# Reading a nanobody interface on the PH1700 Toprim domain

The starting design is a nanobody modelled against helices in the Toprim domain of UPF0292 protein PH1700, from Pyrococcus horikoshii.

Target: EGAIIVEGARDEASLRKLGVRAEIIKLSRLPLPEVALIASEYDEVMILTDLDRKGEELARKLAWYLEGYGCKVDTETRREL

Starting design: EVQLLESGGGEVQPGGSLRLSCAASGFTFSTNAVSWYRQAPGKQREWVSVILSSGRIRYAESVKGRFTISRDNAKNTLYLQMSSLRAEDTAVYYCAKDEPRSYYDMYRYWGQGTLVTVKP

Numbering runs sequentially along each chain, without an antibody scheme. The binder's CDR2 loop meets target Pro33, Glu34, Leu37, Ser40 and Glu41. CDR3 lies along the target helix from Glu57 to Tyr65, and the framework rests on target Gly68 and Tyr69.

All structures and outcomes here reflect a prediction model's view, not laboratory measurements. Each variant is compared with its parent, the best design so far. Changed residues always belong to the binder, and their contact partners to the target.

## CDR3 and its neighbouring loops

Glu99 hydrogen-bonds to target Tyr65, while Arg108 lies against Trp64 and bonds to its backbone. What follows from changing Glu99 to Thr and Arg108 to Asn?

Result: A large predicted loss, with no reliable placement of the binder. The shorter side chains may fail to reach their partners, though neither change is isolated.

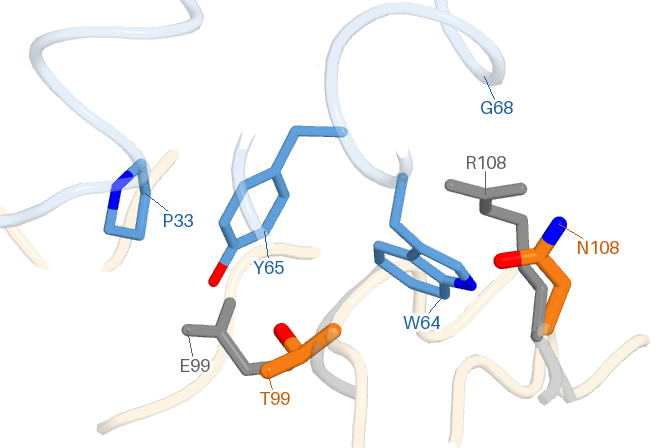
Glu99 to Thr and Arg108 to Asn are overlaid on the parent's pose near Trp64 and Tyr65, with old side chains gray, new ones orange and target residues blue. In every panel, a dashed line is a polar contact in that particular model; the text goes by what most predictions agree on, which may be fewer bonds.

Leu52 nestles against target Pro33, Glu34 and Leu37, and Asp98 grazes Trp64, Tyr65 and Tyr69. How do Leu52 to Ile and Asp98 to Glu fare?

Result: The variant scores below the parent, and its pose is uncertain. Both changes preserve chemical character, so branching or length may matter.

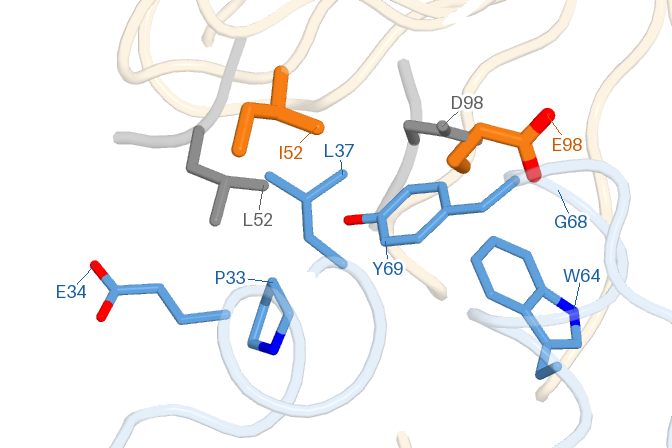
Leu52 to Ile and Asp98 to Glu appear with target Pro33, Leu37, Trp64 and Tyr69.

Met106 contacts target Arg60, Lys61 and Trp64, while Tyr107 only brushes Trp64. What about Met106 to Tyr with Tyr107 to Met?

Result: The pair is predicted to be neutral, and the parent stays. The binder sits differently, with Tyr106 against Pro33 and Tyr65 and hydrogen-bonded to the Pro33 backbone. These contacts may offset those given up.

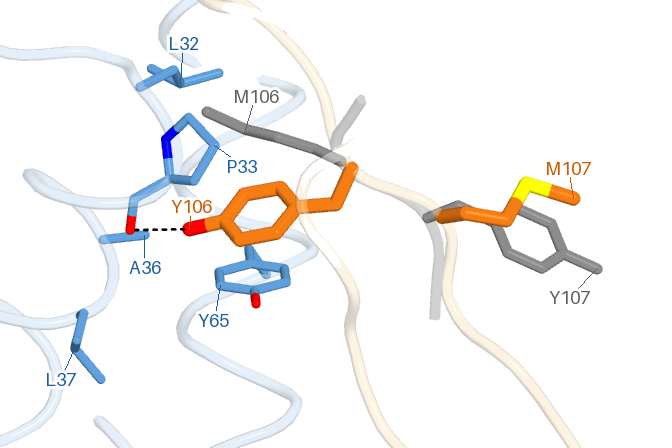
Met106 to Tyr and Tyr107 to Met appear near target Pro33 and Tyr65, with the parent overlaid on the new pose.

Neither Val34 nor Ser53 has a lasting target contact. What happens with Val34 to Met and Ser53 to Glu?

Result: The variant scores level with the parent and is not kept. Neither new residue engages the target, which probably explains this.

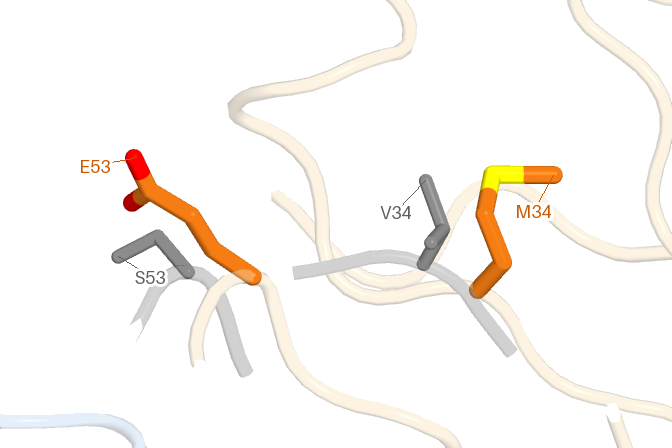
Val34 to Met and Ser53 to Glu are shown with no target residue near enough to draw.

Arg56 forms a salt bridge with target Glu34. How does Arg56 to Asn perform alongside Ser53 to Asp?

Result: A predicted gain, and this becomes the parent. Asn56 hydrogen-bonds to Glu34, while Asp53 brings a like charge near it. Elsewhere, Asp98 settles against Trp64 and Tyr65, but Glu99 loses its bond to Tyr65, Pro100 leaves Trp64 and Met106 leaves Arg60. These mixed contacts do not readily explain the gain.

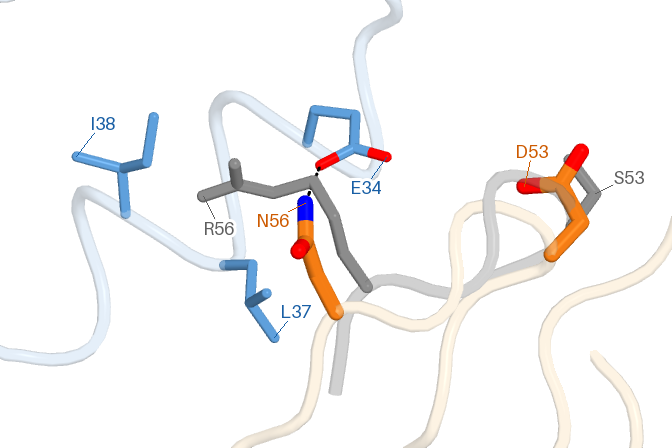
Arg56 to Asn and Ser53 to Asp appear with target Glu34, Leu37 and Ile38.

Met106 now rests on target Lys61 and Trp64, and Tyr107 still skims Trp64. What do Met106 to Ile and Tyr107 to Ile do?

Result: They are predicted to diminish binding. The binder shifts, placing Ile106 on Pro33 and Tyr65 and leaving Ile107 without a partner. Branched isoleucine may fit the original site less well than flexible methionine.

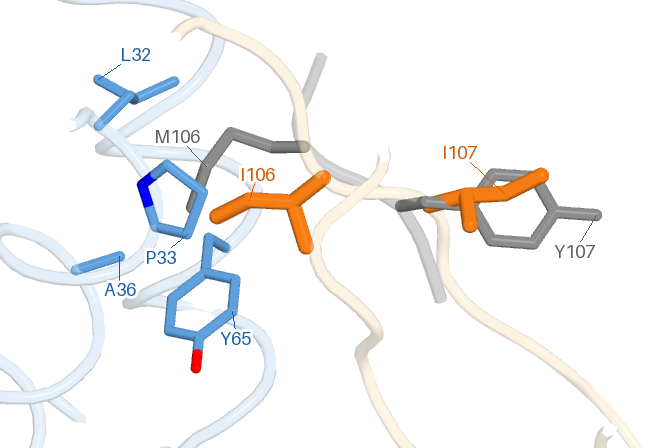
Met106 to Ile and Tyr107 to Ile appear near target Pro33 and Tyr65, with the parent overlaid on the new pose.

Ala33 in CDR1 makes no consistent target contact. What is the effect of Ala33 to Leu?

Result: It is predicted to be deleterious. Leu33 reaches target Pro33 and Tyr65, and CDR3 regains some packing, but Val50 leaves Tyr69 and Arg58 loses its bond to the Ser40 backbone. The added bulk may displace useful contacts.

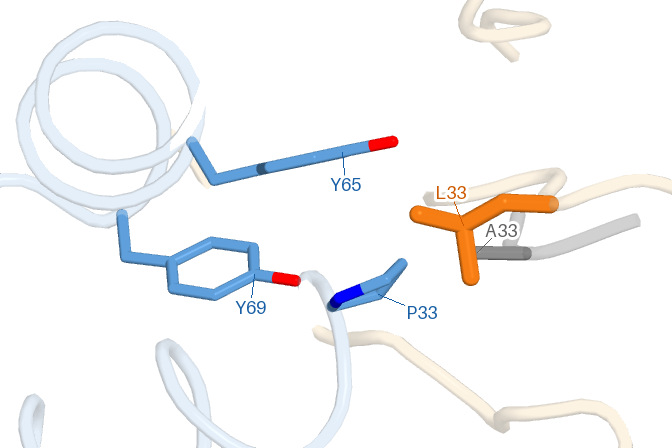
Ala33 to Leu appears with target Pro33, Tyr65 and Tyr69.

## Around target Glu34, Glu41 and Trp64

Asn56 bonds to target Glu34. Arg58 lies across Leu37, hydrogen-bonds to Ser40 and pairs with Glu41. What comes of Asn56 to Ile and Arg58 to Ile?

Result: The variant scores far below the parent, with no dependable pose. Isoleucine side chains cannot supply these polar interactions, a likely cause.

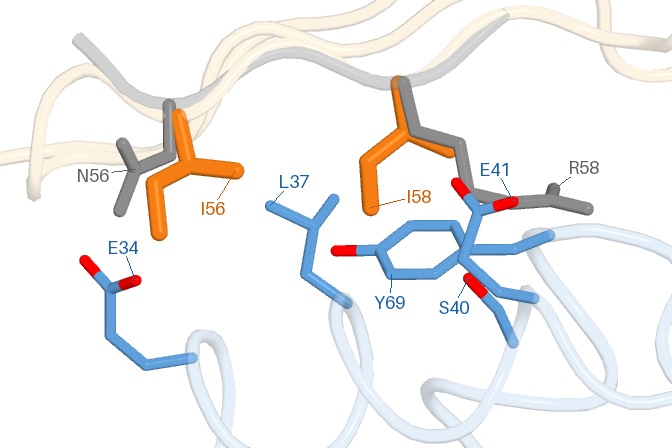
Asn56 to Ile and Arg58 to Ile are overlaid on the parent's pose near target Glu34, Ser40 and Glu41.

With Arg58 at target Ser40 and Glu41, and Met106 at Lys61 and Trp64, how do Arg58 to Lys and Met106 to Trp compare?

Result: By the model, the variant is much less likely to bind, and its placement is unresolved. Lysine offers fewer hydrogen bonds, and tryptophan may crowd its site. Either could contribute.

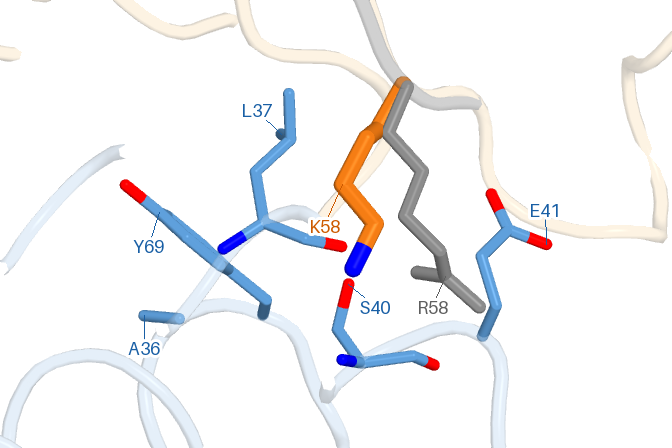
Arg58 to Lys is overlaid on the parent's pose near target Leu37, Ser40 and Glu41.

Ser54 hydrogen-bonds to target Glu34, and Asp98 lies against Trp64 and Tyr65. What about Ser54 to Arg with Asp98 to Ile?

Result: A large predicted loss, without a trustworthy pose. Arginine may be too long for serine's place, or isoleucine may distort CDR3.

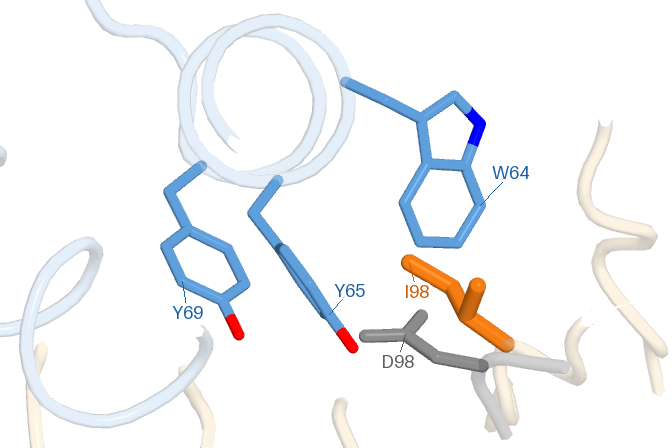
Asp98 to Ile is overlaid on the parent's pose near target Trp64, Tyr65 and Tyr69.

Asn56 bonds to target Glu34, while Ile57 hardly meets Leu37. How do Asn56 to Arg and Ile57 to Leu fare?

Result: They are predicted to be neutral and are not kept. Arg56 restores the salt bridge and touches Leu37 and Ile38, while Leu57 stays peripheral. Position 56 appears to accept either way of engaging Glu34.

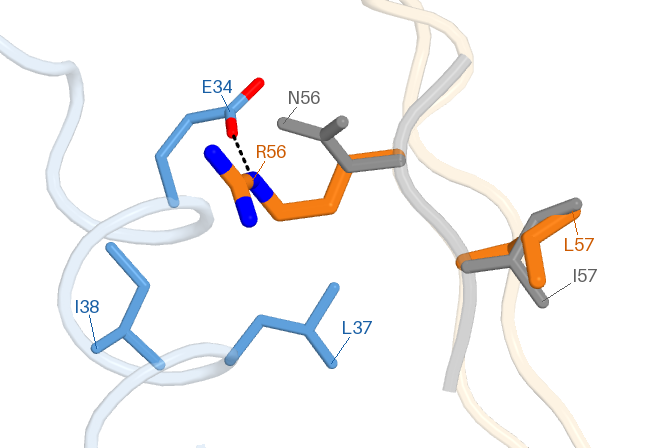
Asn56 to Arg and Ile57 to Leu appear with target Glu34, Leu37 and Ile38.

Tyr107 has only glancing contact with target Trp64. What does Tyr107 to Met do alone?

Result: It scores about even with the parent, which stays. Met107 is just as marginal, suggesting that Tyr106 drove the earlier shift seen with this change.

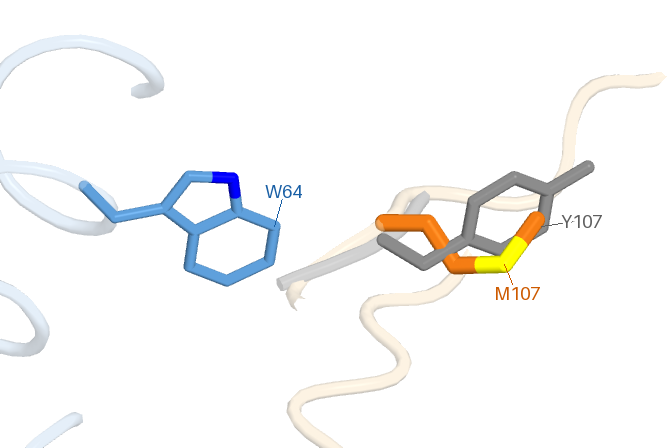
Tyr107 to Met appears beside target Trp64.

Arg58 spans target Leu37, Ser40 and Glu41. What follows from Arg58 to Leu?

Result: A predicted loss. The binder adopts another pose, with Leu58 on Pro33. This single change suggests that arginine's polar contacts help position the nanobody.

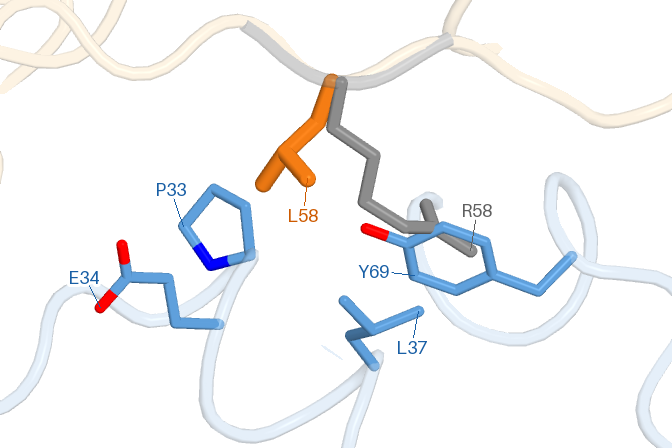
Arg58 to Leu appears near target Pro33 and Leu37, with the parent overlaid on the new pose.

Asn56 and Arg58 engage target Glu34 and Glu41, respectively. How does Asn56 to Arg with Arg58 to Lys perform?

Result: It scores below the parent. Both residues form salt bridges, but Lys58 lacks the hydrogen bonds to Ser40. Since Arg56 was tolerated earlier, those missing bonds are the likelier cause.

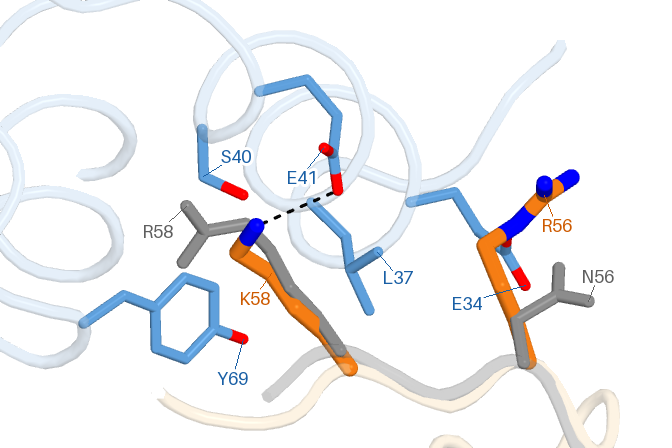
Asn56 to Arg and Arg58 to Lys appear with target Glu34, Ser40 and Glu41.

## Along the target helix from Glu57 to Tyr65

Pro100 rests on target Tyr65. What is the effect of Pro100 to Val?

Result: It is predicted to boost binding and is carried forward. Val100 contacts Lys61, Trp64 and Tyr65, although Arg58 loses some packing on Ser40. Valine probably fills the space between the aromatic rings and lysine's hydrocarbon stem better.

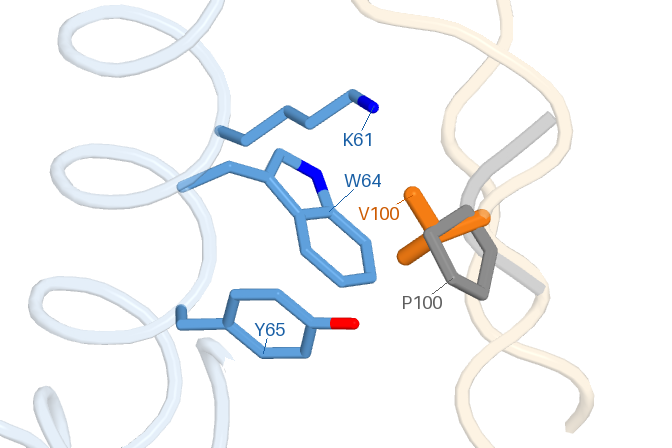
Pro100 to Val appears with target Lys61, Trp64 and Tyr65.

With Val100 in that patch and Asn56 on target Glu34, what do Asn56 to Arg and Val100 to Glu do?

Result: The pair is predicted to be deleterious. Arg56 pairs with Glu34, and Glu100 pairs with Lys61 and bonds to Tyr65. However, position 100 loses Trp64, and Tyr103 loses packing on Arg60 and Lys61. The new polar bonds may not repay the lost packing and the cost of partly burying a charge.

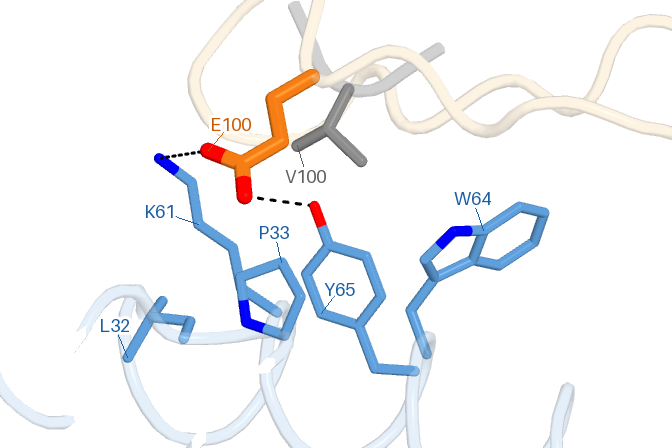
Val100 to Glu appears with target Lys61, Trp64 and Tyr65.

Glu99 and Tyr107 now both just graze target Trp64. What happens with Glu99 to Val and Tyr107 to Asp?

Result: The variant is less likely to bind, by the model. Val99 has no stable contact, Asp107 stays marginal, and Val100 loses Trp64. The changes may act indirectly through loop shape.

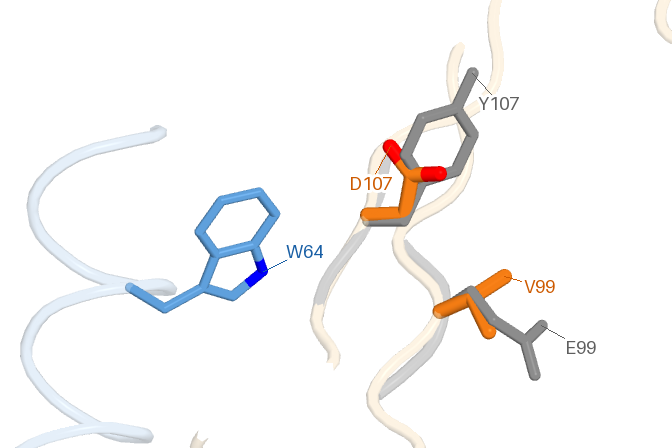
Glu99 to Val and Tyr107 to Asp appear near target Trp64.

Ala33 has had no regular target partner. How does Ala33 to Leu fare with Val100 present?

Result: Again a predicted loss. Leu33 touches target Pro33 and Tyr65, this time with no contacts lost elsewhere, so displacement cannot be the whole explanation. The site may simply suit a small residue.

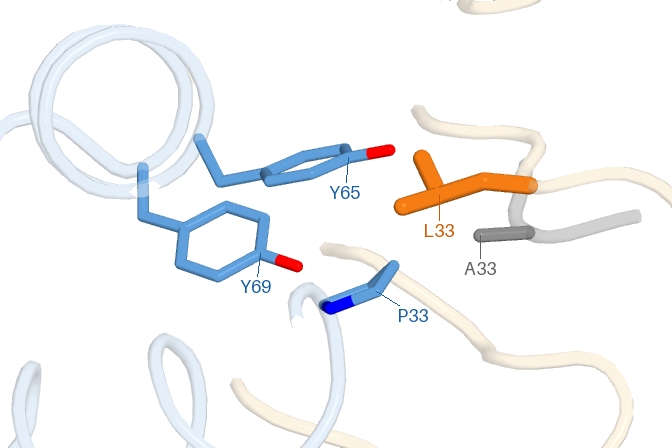
Ala33 to Leu is shown beside target Pro33, Tyr65 and Tyr69.

Phe29 has no persistent target contact, while Tyr103 lies on target Glu57, Arg60 and Lys61. What comes of Phe29 to Val and Tyr103 to Ala?

Result: The variant scores above the parent and replaces it. Ala103 keeps those partners and adds a hydrogen bond from its backbone to Arg60, while Tyr104 gains Glu57 and Arg60. Less bulk may let the loop settle, though Val29, still off the interface, could also contribute.

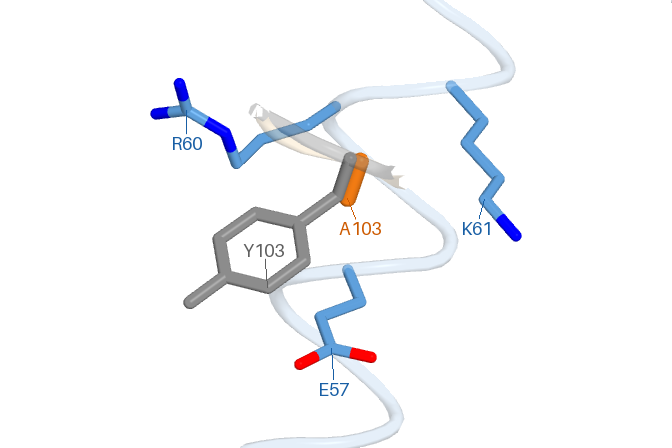
Tyr103 to Ala appears with target Glu57, Arg60 and Lys61.

## The whole interface

The best design carries Phe29 to Val, Ser53 to Asp, Arg56 to Asn, Pro100 to Val and Tyr103 to Ala. It scores far above the start, and its interface is predicted with moderate confidence.

Final design: EVQLLESGGGEVQPGGSLRLSCAASGFTVSTNAVSWYRQAPGKQREWVSVILDSGNIRYAESVKGRFTISRDNAKNTLYLQMSSLRAEDTAVYYCAKDEVRSAYDMYRYWGQGTLVTVKP

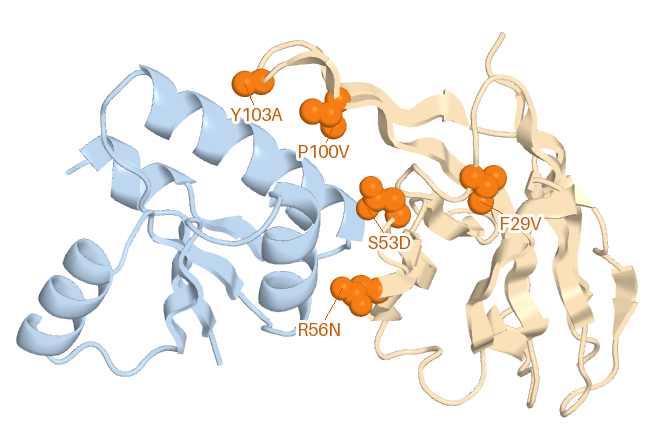
The final complex shows the target in pale blue and the binder in pale orange, with side chains that differ from the start as orange spheres.

In CDR2, the predictions favor Arg58 for hydrogen bonds to target Ser40, Leu52 against Pro33 and Leu37, and hydrogen-bond donors at positions 54 and 56 facing Glu34. In CDR3, they favor compact, nonpolar Val100 and flexible Met106 against target Lys61 and Trp64, with Asp98 and Arg108 also on Trp64. Small Ala103 and aromatic Tyr104 cover target Glu57 and Arg60. Support is clearest at positions 58 and 100, where single changes isolate the effect.

The predictions argue against leucine at binder position 33, glutamate at 100 and replacing Arg58, even with lysine. They favor preserving the packing around target Trp64 and the bonds to Ser40 over simply adding salt bridges.